# Binder review: the lipocalin-like domain-containing protein from Flavobacteriaceae

Target, lipocalin-like domain-containing protein: MKKLLYVLVIISLWTASNCSKIPENNDPIIGIWSKEEQNEKNSKLRQEWIFNDAYLGRHHQYQDNQKIVQTDFKWSQEEGVYTLTYPGTEMLNDKVRMQTAIDIEMLEDLQGNLFALRDSLWLCCD
Starting design, a 94-residue minibinder: EFSKVLKEIQKIVKKVEKEAKEEIKKNNVKSEEEMKEIIKELLEDAKEEIMKILEKLKGKYGPAMIKQFYERVIKKVEKKLKKIIKKFIRKKLK

Predicted structure:
């Protein structure tokens, strides 16, 4: 009875310590990325990907500044390639790489086409 | 494609930076305002070259995205050139 109580207390302390050692996701892709397009009708289409530290994200589509699509995505990274999947939708998977050129952060697809730019008015203002 | 365009733009940015440094060395006796005018002319030449390169992306990306990318590139070039001018002014005041 006496030693069981001490063991339970010690295990609780170890569990709390181990919880504080849970690896943090500090992937540089975390944040907001956007892509703007203008179609044939002079209508502005903007896409936004918000990556969070739980390997999840939110994708938005805006038409003329009105949100028309909102969906969740999952992401993963292996050897510098990020895979975005959109469960519960008809959207195809996206595969992208991070690229930085002239201090501009961007995502490129595997063909080297621009996928999105980091949405960072704050990063541009220093 | 896009990565090729990025490499061409990087070359232009490095060229403008090099030319700005050379103009500062060559024109050390000029005033701050005279040097800013010289650097502004270099920037305008770079803007023209960068825009010509970005025309290769027409039909693949929308004009709004090309404009956004152009503005970000030019802002980065301006920031680099401002640093070069600040170093010139600080050195001249000694």

Nobody has measured binding for any of these designs; the structures and the effects described here all come from a structure prediction model.

## Helices 1 and 3 against the target's strands

Round one applied E1Y/Q10I/M65W/K75I to the starting design, the best design so far at that point. With these mutations, binding to the target is presumably reduced. In the starting design, the binder's M65, on helix 3, sat against the target's K35 and L114, and Q10, on helix 1, lay against I102. E1 and K75 had no steady contact. None of the four new side chains was placed with confidence, so the contacts don't explain the loss, and it can't be pinned on any one mutation. The starting design was kept.

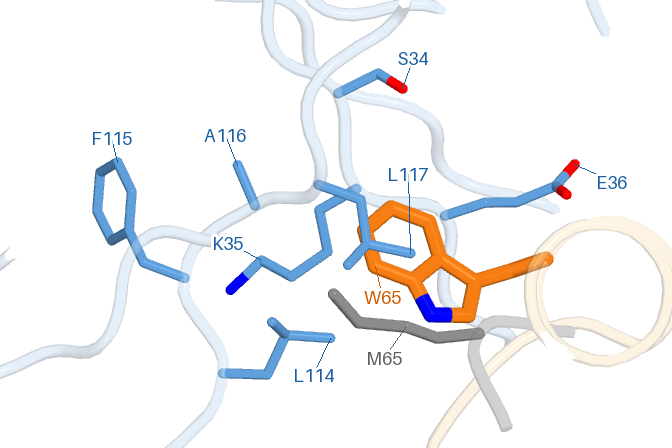
Close-up of M65W, with the old side chain in gray, the new one orange and target residues including K35, L114 and F115 in blue. Dashes in these pictures mark polar contacts in a single prediction; some don't hold up in repeat predictions, and the text doesn't count them.

Round two tested F2T, near the start of helix 1. The F2T variant was a drop; it is predicted to bind the target worse. F2 had been in contact with the target's M106, E108 and L114. The model gave no reliable position for T2. Threonine is smaller and more polar than phenylalanine, so it probably covers M106 and L114 less well. F2 stayed.

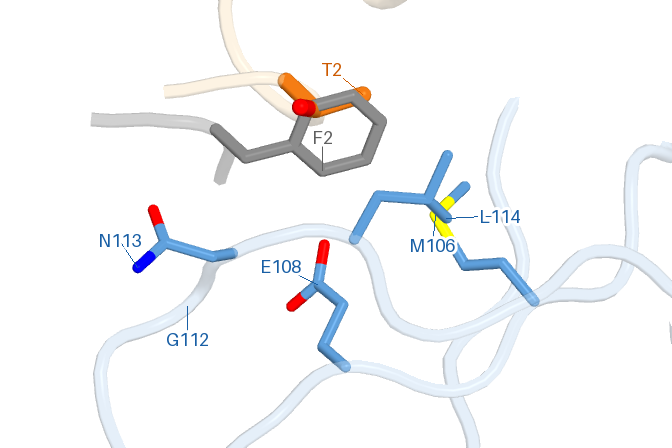
Close-up of F2T, with the target's M106, E108, G112, N113 and L114.

Round three was F69Y, in the middle of helix 3. F69Y is predicted to be unfavorable for binding. F69 had rested against I104, M106 and L117, three greasy target side chains. Y69 has no dependable placement, but tyrosine's added hydroxyl is probably a poor match for such oily surroundings. F69 was retained.

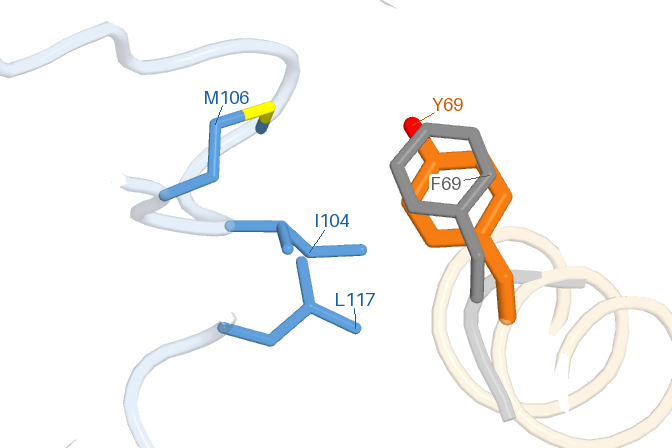
Close-up of F69Y, with the target's I104, M106 and L117.

Round four replaced an arginine one turn further along helix 3, with R72W. Set against the best design so far, the variant's predicted binding was found to be inferior. R72 had lain along I104 and L117 while its side chain hydrogen-bonded to the backbone of the target's R118. The pose of W72 is uncertain. Tryptophan is large and greasy but lacks arginine's positive charge, which may be part of what was lost. R72 remained.

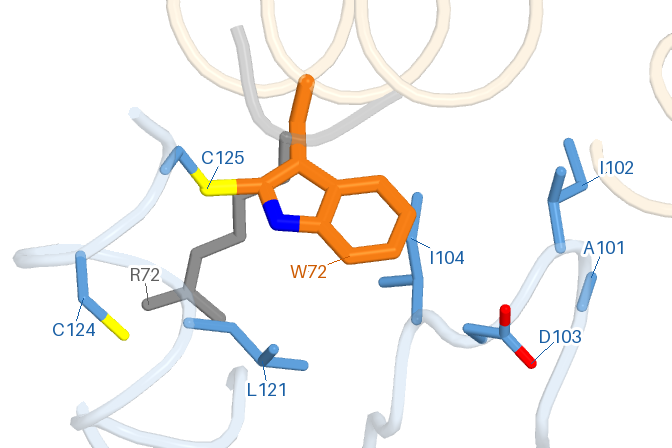
Close-up of R72W, with target residues including A101, I102, D103 and I104.

## D103 and the loop at N113 and L114

Round five was K76Q, further along helix 3. With K76Q applied, binding to the target is presumably enhanced. K76 had touched D103 and I104, and its side chain had hydrogen-bonded to the backbone of D103. Q76 kept the touching contacts but not the hydrogen bond, and elsewhere the binder's Y61 lost its contact with N113. On paper that is a weaker set of contacts, so they don't explain the gain. K76Q was carried forward.

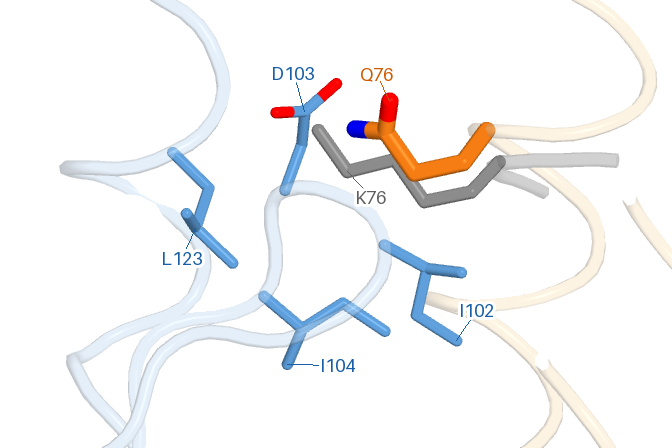
Close-up of K76Q, with the target's I102, D103, I104 and L123.

Round six changed the loop before helix 3, with Y61H. The Y61H variant was a keeper; it is predicted to bind the target far better. Y61 had leaned on L114, with its side chain hydrogen-bonded to that residue's backbone. H61 kept both interactions and also touched N113. Histidine is a smaller, polar aromatic, which probably suits a spot offering both a greasy side chain and polar groups. Contacts improved elsewhere too: L6 reached Q99, M65 reached F115, and Q68 hydrogen-bonded to the backbone of S34. Y61H was carried forward.

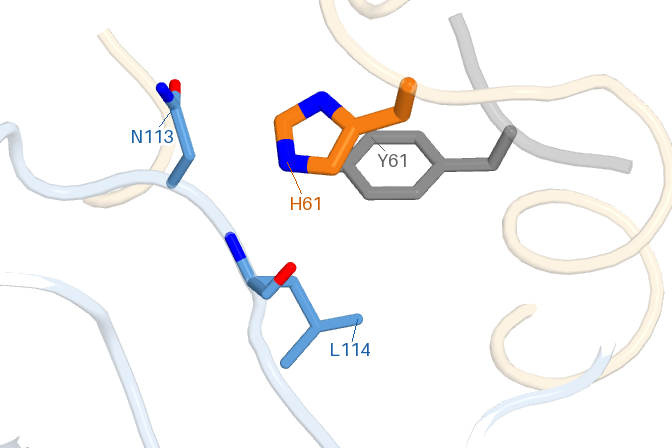
Close-up of Y61H, with the target's N113 and L114.

Round seven returned to the start of helix 1 with F2H. F2H is predicted to be strongly unfavorable for binding. H2 hydrogen-bonded to the target's E108 and touched E108, G112 and L114, but it gave up F2's contact with M106, and L6 lost Q99. The new hydrogen bond evidently did not compensate, probably because the more polar ring is a poorer partner for the greasy residues here. F2 stayed.

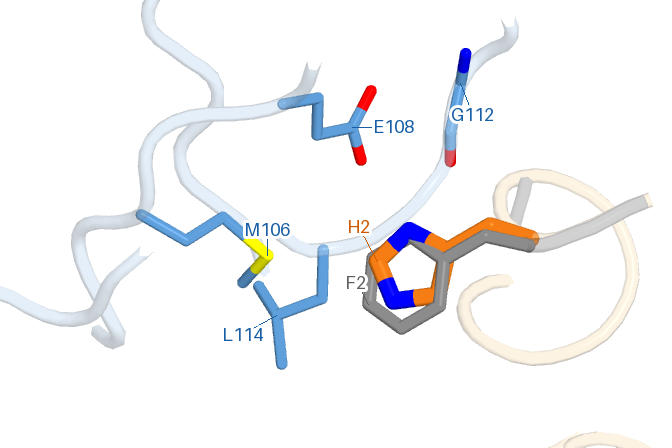
Close-up of F2H, with the target's M106, E108, G112 and L114.

Round eight combined K60H/H61N/F69W/V73Y, two mutations in the loop and two on helix 3. Set against the best design so far, the variant's predicted binding was found to be far inferior. Before the change, K60 grazed N113, H61 held L114 and N113, F69 covered I104, M106, L114 and L117, and V73 sat on I102 and I104. None of the replacements has a trustworthy pose. Both helix mutations bring in bulkier side chains, which may not fit, but the round can't separate their effect from that of the loop mutations. All four were discarded.

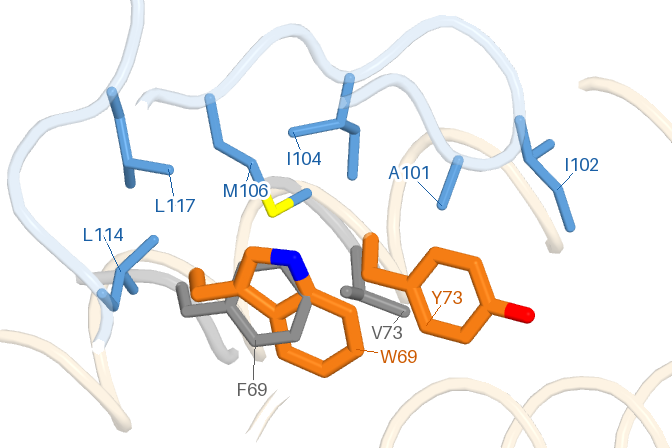
Close-up of F69W and V73Y, with the target's A101, I102, I104, M106, L114 and L117.

## The greasy patch at I102 and I104

Round nine was I9N, on helix 1. With I9N applied, binding to the target is presumably much reduced. I9 made only slight contact with I102, and N9 could not be placed reliably. Swapping a greasy side chain for a polar amide probably hurts beside I102, though so light a contact doesn't account for so large a loss. I9 was kept.

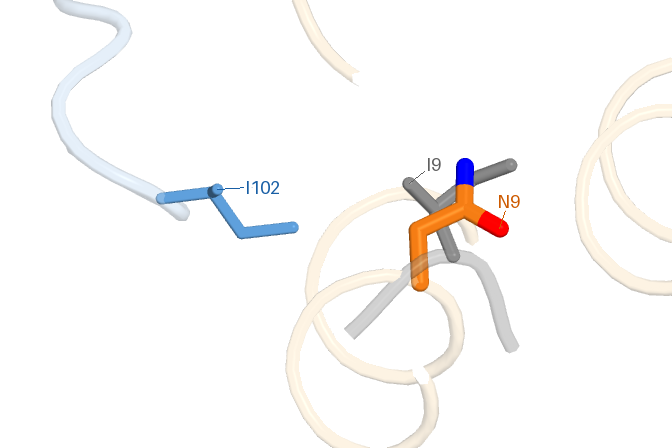
Close-up of I9N, with the target's I102.

Round ten tested V73T, on helix 3. The V73T variant was a drop; it is predicted to bind the target worse. V73 had touched both I102 and I104, while T73 kept only I102. Threonine is close to valine in size but more polar, so the hydroxyl is the likely problem between two isoleucines. V73 remained.

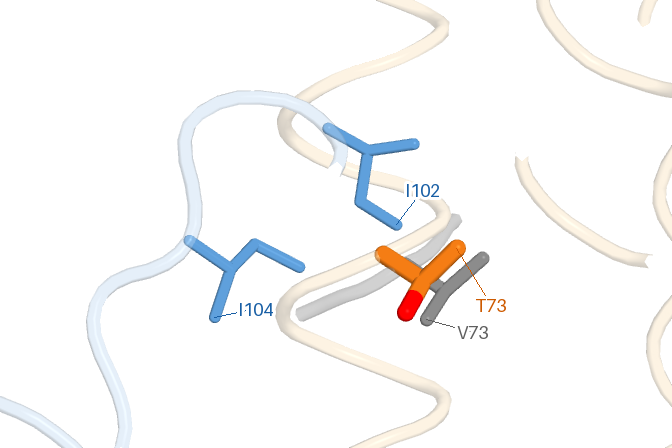
Close-up of V73T, with the target's I102 and I104.

## The start of helix 1 and the R72 site

Round eleven was F2Y. F2Y is predicted to be strongly unfavorable for binding. Y2 touched the same M106, E108 and L114 as F2 had. The only recorded loss was elsewhere, where Q68 no longer hydrogen-bonded to the backbone of S34. Local contacts therefore don't explain the size of the drop, though the added hydroxyl may be unwelcome. F2 stayed.

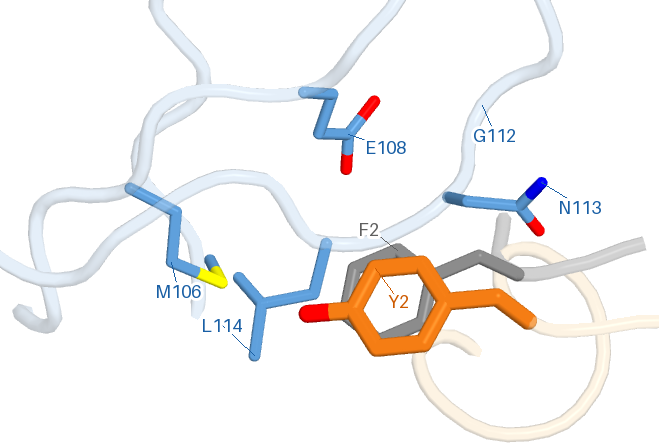
Close-up of F2Y, with the target's M106, E108, G112, N113 and L114.

Round twelve put a flexible polar side chain at the same position, with F2Q. Set against the best design so far, the variant's predicted binding was found to be far inferior. F2's contacts with M106, E108 and L114 had no dependable replacement, as Q2 was not confidently placed. Glutamine's polar amide is probably a poor substitute for a greasy ring here. F2 stayed.

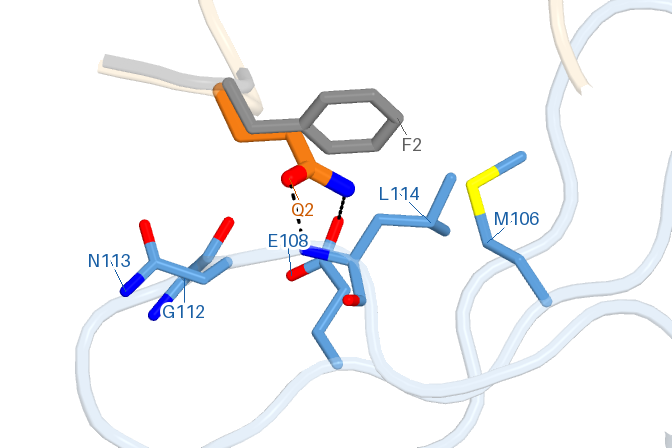
Close-up of F2Q, with the target's M106, E108, G112, N113 and L114.

Round thirteen was R72K. With R72K applied, binding to the target is presumably maintained. K72 reproduced what R72 did: it lay against I104 and L117, and its side chain hydrogen-bonded to the backbone of R118. Both residues are long and positively charged, which probably explains the tie. With no gain to bank, R72 was kept.

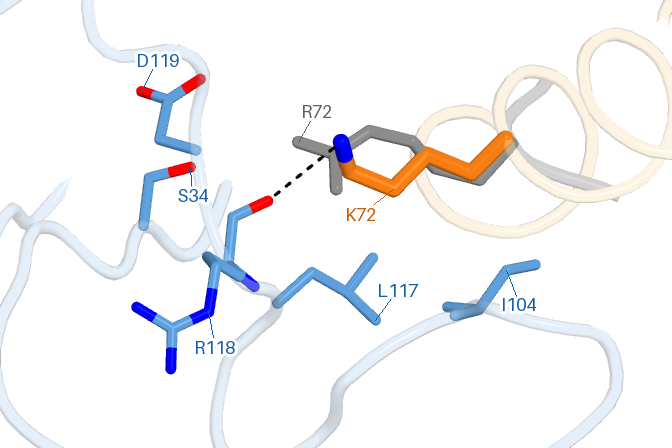
Close-up of R72K, with the target's S34, I104, L117, R118 and D119.

Round fourteen combined F2L/S3R/I9L on helix 1 with K80R near the end of helix 3. The variant was a keeper; it is predicted to bind the target better. L2 held E108 and L114 but let go of M106. R3, where S3 had no steady contact, formed a salt bridge with E108. L9 still only grazed I102. R80 kept K80's salt bridge with D103 and added contact with I102, while the unchanged R72 gained a salt bridge with D119. The extra charge pairing may have helped, but nothing here isolates one mutation. All four were carried forward.

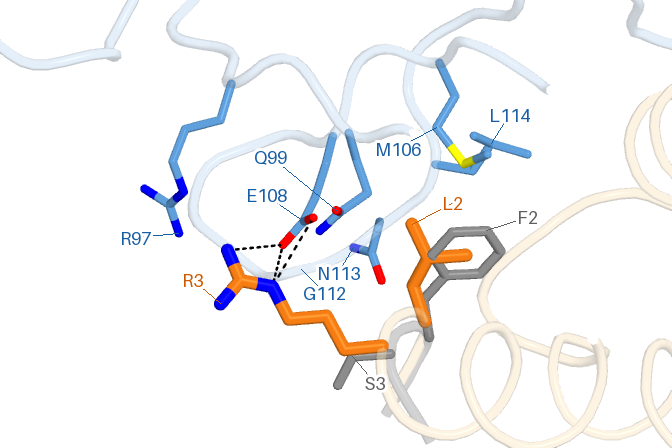
Close-up of F2L and S3R, with target residues including M106, E108 and L114.

## Helix 3 across the strands

Round fifteen tested V73S. V73S is predicted to be strongly unfavorable for binding. V73 had been touching I102 and I104, and S73 has no reliable pose. Serine is both smaller and more polar than valine, so it probably leaves the two isoleucines poorly covered. V73 remained.

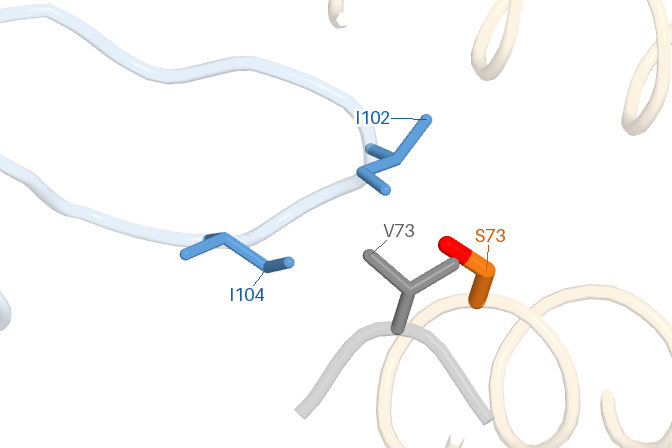
Close-up of V73S, with the target's I102 and I104.

Round sixteen combined L2R/Q68Y/R72M/Q76E. Set against the best design so far, the variant's predicted binding was found to be far inferior. L2 had covered E108 and L114. Q68 had hydrogen-bonded through its side chain to S34 and to the backbone of S34 and E36. R72 had its salt bridge with D119 and its hydrogen bond to the backbone of R118, and Q76 had rested on D103 and I104. None of the new side chains was placed with confidence. E76 would bring a negative charge close to D103, a plausible contributor, but the four effects can't be separated. All were discarded.

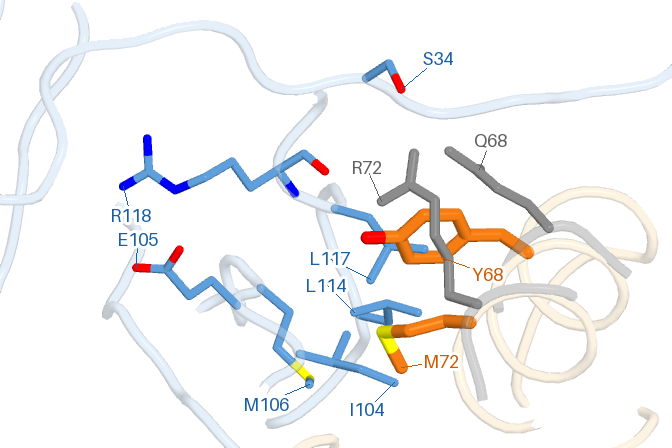
Close-up of Q68Y and R72M, with the variant laid onto the earlier design's pose and target residues including S34, I104, L117 and R118.

## The best design and what this target wants

The best design overall is the one from round fourteen, predicted to bind far better than the start. It carries F2L, S3R, I9L, Y61H, K76Q and K80R.

Best design: ELRKVLKELQKIVKKVEKEAKEEIKKNNVKSEEEMKEIIKELLEDAKEEIMKILEKLKGKHGPAMIKQFYERVIKQVEKRLKKIIKKFIRKKLK

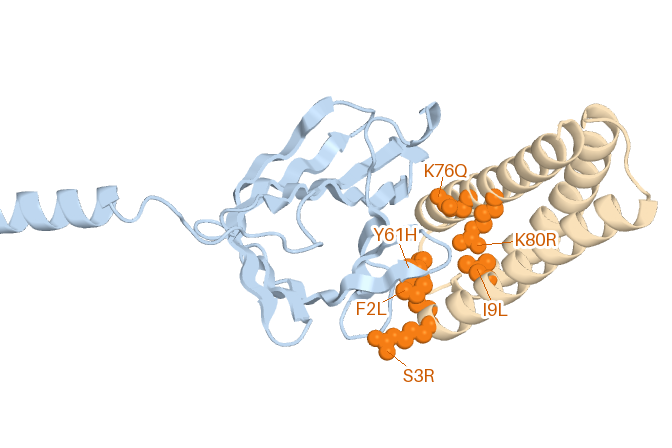
The whole final complex, with the target in pale blue, the binder in pale orange and the side chains that differ from the start as orange spheres.

The predictions favor a greasy core flanked by polar and charged contacts. At position 2, facing L114 and E108, they favor phenylalanine or leucine; threonine, glutamine, histidine and tyrosine all lost there, even where contacts were kept or a hydrogen bond was gained. Position 69 favors phenylalanine over tyrosine. Position 73 favors valine, with threonine worse and serine much worse. Position 9 should stay greasy: asparagine lost badly, while leucine was accepted as part of a winning set.

Around that core, position 72 wants a long, positively charged side chain, and arginine and lysine look interchangeable. Position 61 favors histidine over tyrosine against L114 and N113. Position 76 favors glutamine over lysine, for reasons the contacts don't show. Arginines at 3 and 80, facing E108 and D103, are promising but were only tested together with other mutations.

Things to avoid are polar groups against I102, I104 and M106, and loss of the positive charge at 72. Bulkier aromatics at 65, 69 and 73, a tyrosine at 68 and an acid at 76 appeared only in losing combinations, so treat those as cautions rather than settled rules.